Q: The target is a bacterial carrier domain-containing protein, possibly just one domain of it. Its sequence is: MKEEIKKMLEDILPLVDFDSDFLFSELDSLGITAILMTLSKAYDVDLEPTDVTPRNFRNLDSLVALVKSKQSVNGK

The starting design is an 83-residue minibinder: SKMKKFMKGLSPKERRRVELEEELKAAKALIIYFKVQKKILKKAFKKGEVNPKEYKRKRKAYKKAEKENKKLYKEVKKKLKNL

Computed backbone of the complex, before any changes:
Amino acid sequence: MKEEIKKMLEDILPLVDFDSDFLFSELDSLGITAILMTLSKAYDVDLEPTDVTPRNFRNLDSLVALVKSKQSVNGK
Amino acid sequence: SKMKKFMKGLSPKERRRVELEEELKAAKALIIYFKVQKKILKKAFKKGEVNPKEYKRKRKAYKKAEKENKKLYKEVKKKLKNL
């Protein structure tokens, strides 16, 4: 899942370093929105603006954990 | 990553300063993000794309998130001054 998400996000945001532990330094509002829409569609989950927090968007591992948490809410 | 390699060369105090500087940037980015989300939400409401109950709920949530990040920004800036 992590490598799949990394490749997918690098395709839409090629200048962003998704190996960074400070992902917000690389993102603006448009990039954040693109991430939410891309992951919501790819994994059939409902990622909303209120899911955009320092903890959830710290790094790639945090984004993966956010997606997995939304999949658990949807009943697996 | 470039940041991880850079961080390995830093003292504990220098690493803490970089971490706080990045937290400051994150708080600022989120302040702007939720300001933008409120503007988008208002436009969608005017177009009839969001019902009044959802508009009120989301506007309140985005305003709260913006305020929380403004508070975080101030807290982190204070920590940087005291470092």

Where do they meet?

A: The site spans the target's F24, S25, S29, I32, P49, T50, P54, F57 and R58 in helices, and D19, D21, F22, V52 and T53 in loops. The binder's second helix supplies most of the starting contact. All structures and binding effects here are computational predictions, not experimental measurements.

Q: What do the binder mutations E22M, L30F and Y33M do?

A: Predicted affinity rises. All lie in helix 2. M22 gives up the glutamate's hydrogen bond to target S25, but keeps target F22 and adds F24. F30 trades the leucine's contact with target F24 for I32 and V52, while retaining T53 and P54. M33 stays against target S29 and I32 but leaves P49 and V52.

The pose also shifts: binder E19 forms a salt bridge with target R58, and binder Q37 loses target P49. A closer nonpolar fit may explain the gain, though no single mutation can be credited. This mutant becomes the running best.

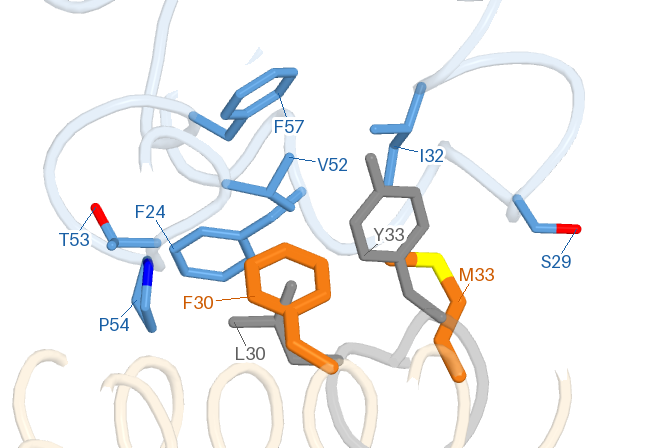
L30F and Y33M near target F24, S29, I32, V52 and P54, with old side chains gray, new ones orange and target residues blue. Dashes in these pictures mark polar contacts in a single prediction; the text follows the consensus of the predictions, so the two can differ.

Q: What about E19Y with Y62M?

A: This pair is predicted to weaken binding greatly. In helix 2, Y19 still touches target F22 but cannot make the glutamate's salt bridge to R58. In helix 3, M62 loses the tyrosine's contact with target P49. Either loss could matter, and the running best stays.

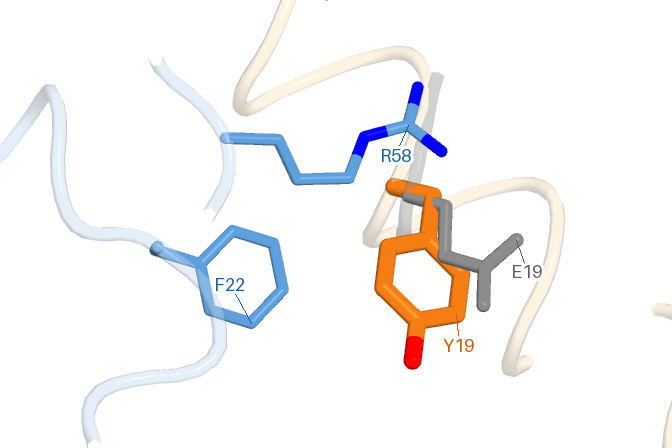
E19Y beside target F22 and R58.

Q: And E19K with A65G?

A: Predicted affinity falls steeply. K19 keeps target F22, but puts a positive charge where an acid paired with R58. In helix 3, A65 rests on target P49 and T50, which glycine only grazes. Glycine also tends to destabilize helices, so both mutations are plausible liabilities.

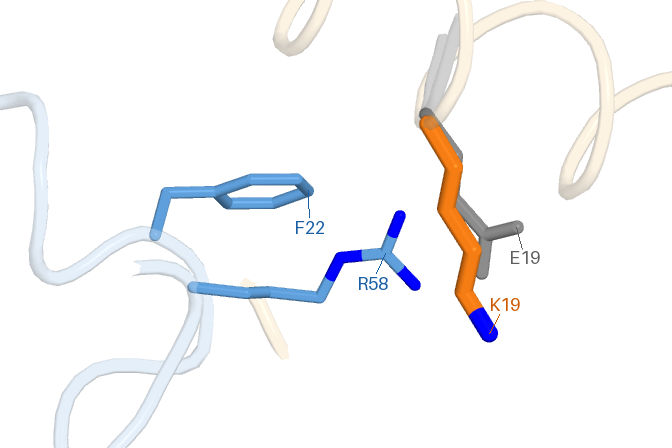
E19K with target F22 and R58.

Q: How does the mutant with E23D and F34M fare?

A: It is predicted to bind far more weakly, and no reliable pose emerges, so its contacts are unknown. In the running best, E23 touches target P54 and pairs with R58, while F34, further along helix 2, covers target P49 and V52. Aspartate may be too short, and methionine lacks the ring's broad face.

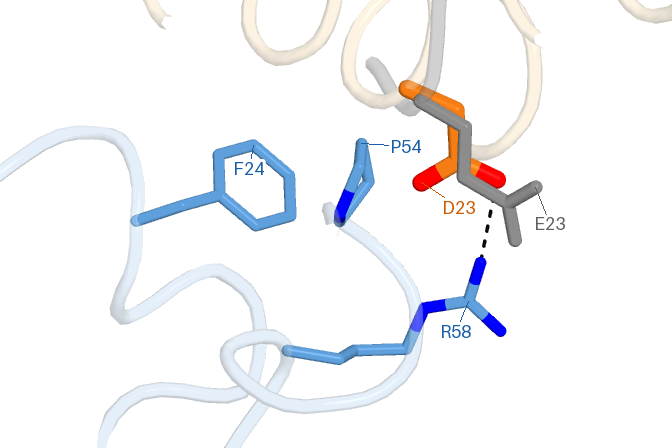
E23D near target F24, P54 and R58.

Q: What happens with A65E and N69S in helix 3?

A: Predicted affinity drops sharply, leaving the binder's placement uncertain. A65E brings a longer, charged side chain to the spot against target P49 and T50. N69 hydrogen-bonds to the backbone of target V52, which the shorter serine may not reach.

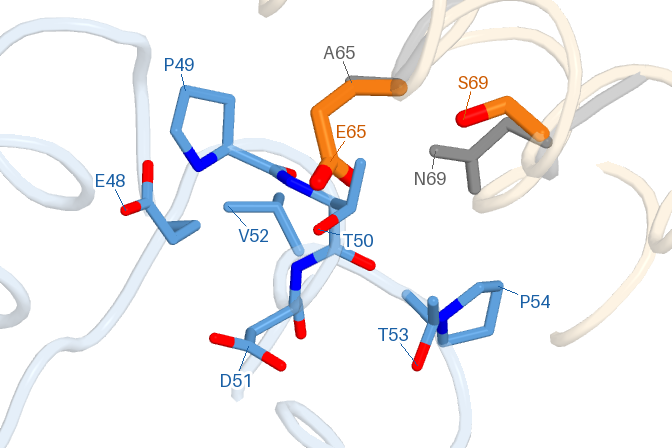
A65E and N69S, overlaid on the earlier design's pose, near target P49, T50 and V52.

Q: What of E19R, A26S and N69D?

A: Together they are predicted to weaken binding severely, with no dependable arrangement for the complex. Arginine replaces the acid facing target R58. Serine adds polarity where A26, in helix 2, meets target F24 and P54. Aspartate lacks the amide with which N69 probably donates its hydrogen bond to target V52. Their effects cannot be separated.

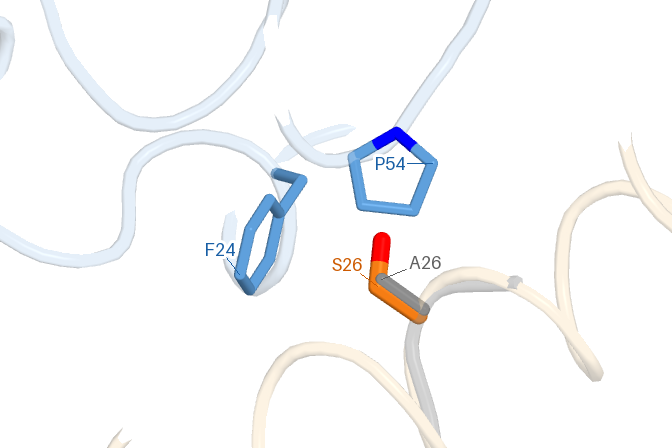
A26S, overlaid on the earlier design's pose, with target F24 and P54.

Q: Suppose the mutations are A27V and A65Y?

A: There is a large fall in predicted affinity, and the pose is unresolved. A27 in helix 2 only brushes target P54, while A65 sits directly against target P49 and T50. Tyrosine may need more room than is available, and branched valine suits a helix less well than alanine.

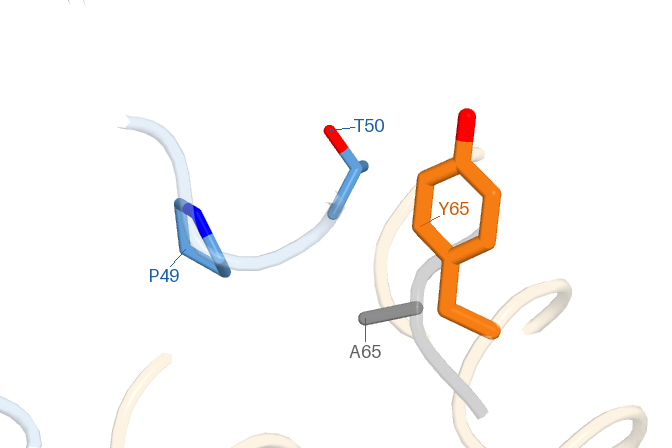
A65Y beside target P49 and T50.

Q: How about A27K with F34L?

A: Predicted binding is much weaker, with no trustworthy pose. Lysine places a long, charged side chain near target P54. Leucine keeps position 34 hydrophobic, but may not cover target P49 and V52 as the flat ring does.

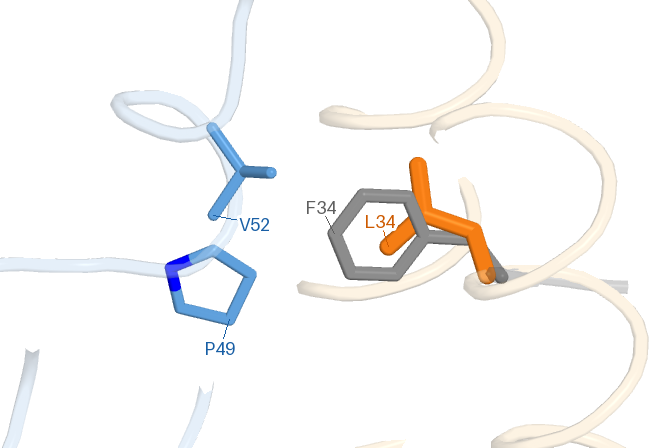
F34L, overlaid on the earlier design's pose, with target P49 and V52.

Q: What follows from A26Y and M33H?

A: Predicted affinity falls a long way, and the binder cannot be placed with confidence. Tyrosine may crowd target F24 and P54, where alanine fits. Histidine is more polar and less flexible than the methionine lying against target S29 and I32.

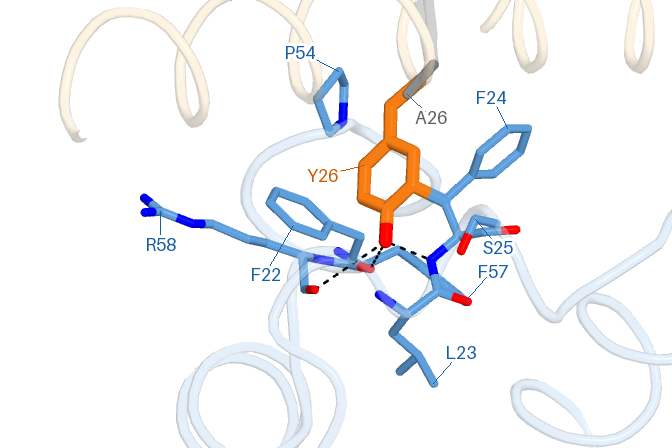
A26Y among target F22, F24, P54 and F57.

Q: And E23D paired with A65S?

A: The combination is predicted to weaken binding drastically, again without a clear pose. Aspartate keeps the charge but shortens the reach toward target R58, and serine adds a hydroxyl beside target P49 and T50. Both mutants carrying E23D fare badly, suggesting that length matters, although neither isolates it.

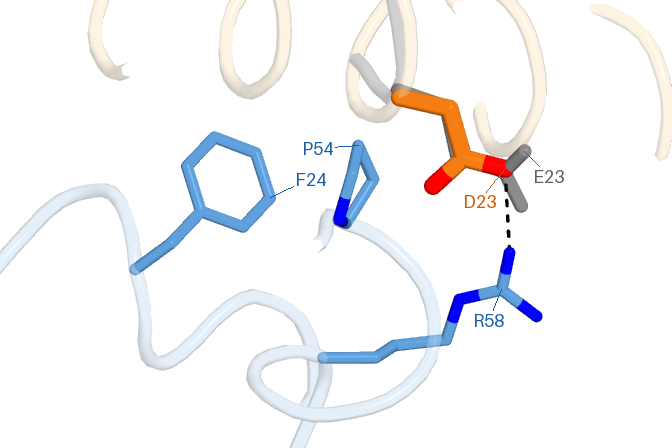
E23D shown with target F24, P54 and R58.

Q: What is the effect of K64A and E68V?

A: They are predicted to strengthen binding. In helix 3, K64 lies against target T50, which A64 only skims. E68 lightly touches target T53, and V68 lightly touches both T50 and T53. These faint contacts do not explain the gain, though removing charged side chains from the rim may help. Both mutations join the running best.

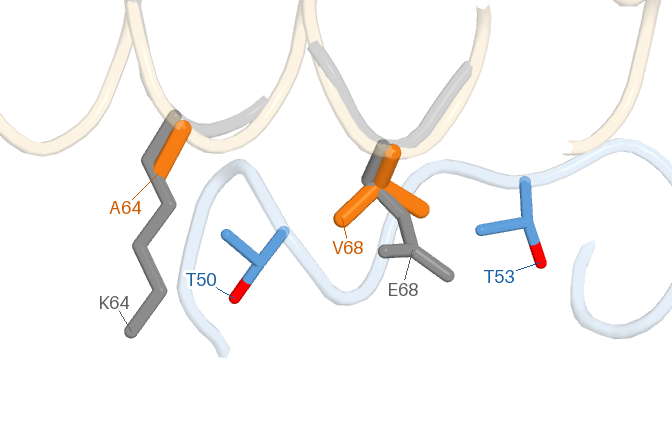
K64A and E68V near target T50 and T53.

Q: What do A26R and F30M bring?

A: Predicted affinity falls heavily, and no credible pose remains. Arginine puts bulk and charge into alanine's place against target F24 and P54. Methionine replaces the ring spanning target I32, V52, T53 and P54. Both changes could disrupt the middle of the interface.

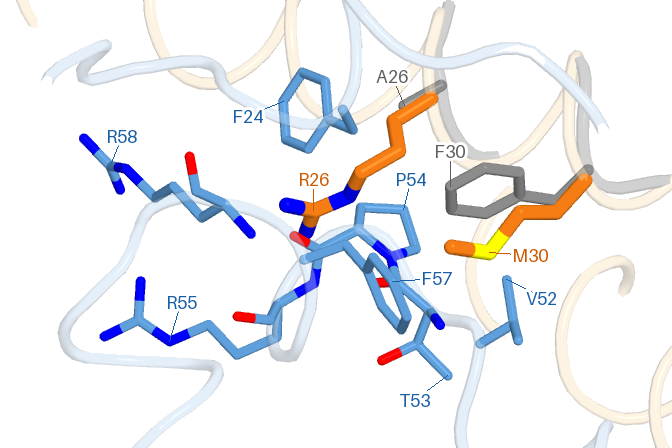
A26R and F30M, overlaid on the earlier design's pose, near target F24, V52, P54 and R58.

Q: How do E19L and M22I compare?

A: They are predicted to weaken binding, though less severely. I22 meets target F22 and F24 just as methionine does. L19 keeps target F22 but loses R58 and the salt bridge. That is the clearest loss and fits the other replacements of E19, but isoleucine may contribute.

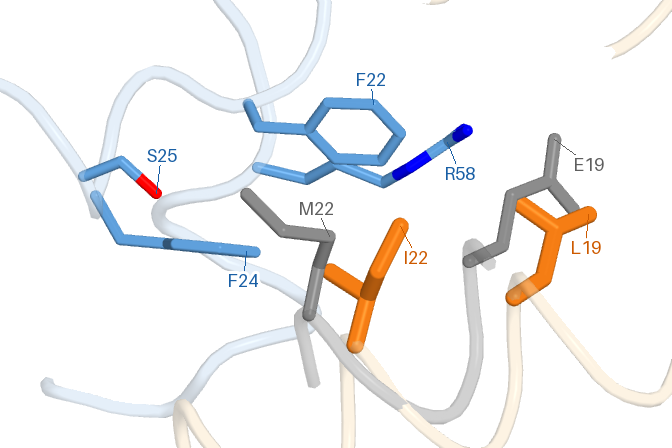
E19L and M22I with target F22, F24 and R58.

Q: What about K2P with L72A?

A: With these, predicted affinity rises. Position 2, in helix 1, has no lasting contact with the target as either lysine or proline. In helix 3, L72 rests on target T53, whereas A72 just grazes P54. Elsewhere, binder E23 gains target F24, and binder K4 loses target D21. The smaller side chain might let the helices settle closer, but the contacts leave the cause open. This mutant is now the running best.

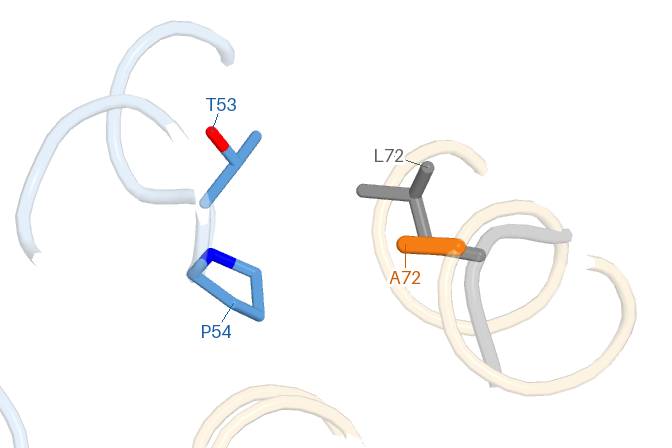
L72A beside target T53 and P54.

Q: And M3F, A65V and A72I?

A: Predicted affinity falls. In helix 1, F3 adds target D21 to the methionine's contact with F22. V65 keeps target P49 but swaps T50 for V52, and I72 presses on target T53 and P54. New polar contacts appear, including a salt bridge from binder E23 to target R55. However, binder E19 loses target F22, and binder M22 and E23 lose target F24. The added bulk may nudge helix 2 away from these rings.

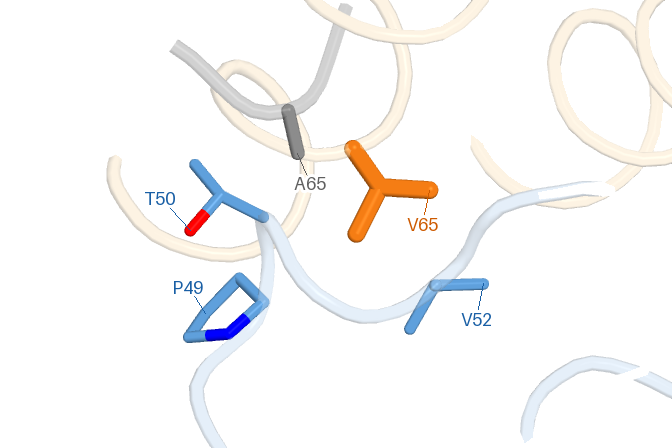
A65V near target P49, T50 and V52.

Q: What happens with F34W, A61F and N69Y?

A: This mutant is predicted to bind much more weakly, and its pose is in doubt. F34 and helix 3's A61 both contact target P49, so enlarging them together may overfill that space. Tyrosine is also unlikely to reproduce N69's hydrogen bond to the backbone of target V52.

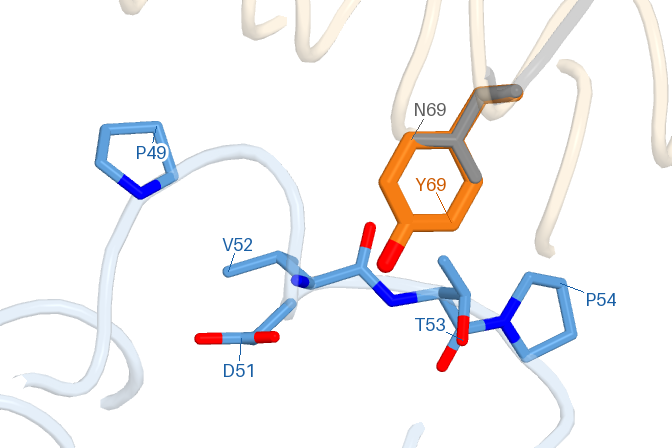
N69Y, overlaid on the earlier design's pose, near target P49, V52 and T53.

Q: How does F30A with V68Y turn out?

A: Predicted affinity plunges, with no convincing placement. In the running best, F30 reaches target F24, I32, V52, T53 and P54, so alanine probably leaves a cavity. Tyrosine at 68, on the rim by target T50 and T53, evidently does not compensate and may be a problem itself.

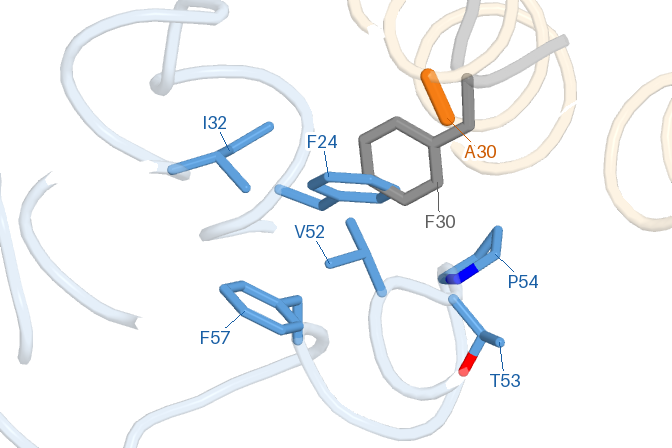
F30A amid target F24, I32, V52, T53 and P54.

Q: What about S11T, E49L and K56E?

A: Predicted affinity is essentially unchanged. Binder positions 11 and 49 lie in loops and 56 in helix 3, and none keeps contact with the target before or after, which probably explains the tolerance. The running best stays.

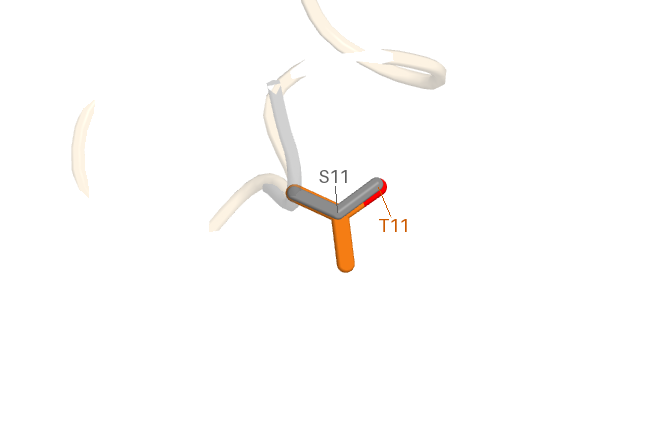
S11T, with no target residue close enough to be drawn.

Q: Which design is best overall?

A: The one carrying K2P, E22M, L30F, Y33M, K64A, E68V and L72A. It is predicted to bind far more strongly than the start, with a confidently modelled interface. Its sequence is: SPMKKFMKGLSPKERRRVELEMELKAAKAFIIMFKVQKKILKKAFKKGEVNPKEYKRKRKAYKAAEKVNKKAYKEVKKKLKNL

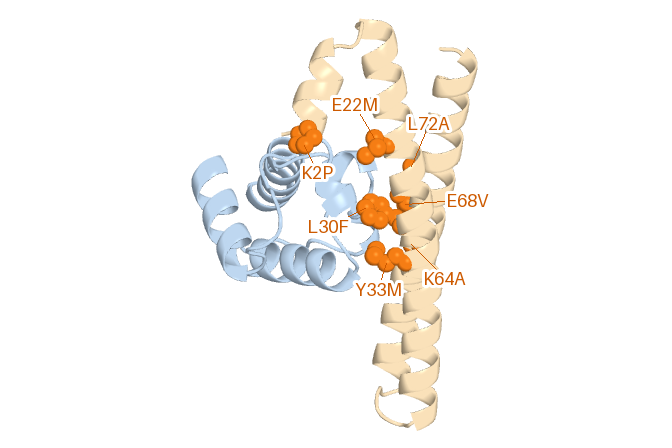
The final complex, with the target pale blue, the binder pale orange and side chains that differ from the start as orange spheres.

Q: What does this target want from a binder?

A: The predictions favor a largely nonpolar face on helix 2, though every mutant combines mutations, so preferences at single positions are inferences. Binder F30 supplies a central aromatic ring against target F24, I32, V52, T53 and P54, and binder F34 covers target P49 and V52. Methionines suit the flanks: M3 and M22 by target F22, and M33 by target S29 and I32. Alanine is favored where the fit looks tight, at 26 against target F24 and P54, and at 61 and 65 against target P49, which binder Y62 also touches.

The favored polar groups are glutamates at 19 and 23, both pairing with target R58, and asparagine at 69, bonding to the backbone of target V52. Binder K4 adds a hydrogen bond to the backbone of target D19. Compact, uncharged residues appear to suit rim positions 64, 68 and 72.

The predictions argue against removing or shortening the acids facing R58, replacing either phenylalanine or N69, and putting bulk or polarity at 26 or 65.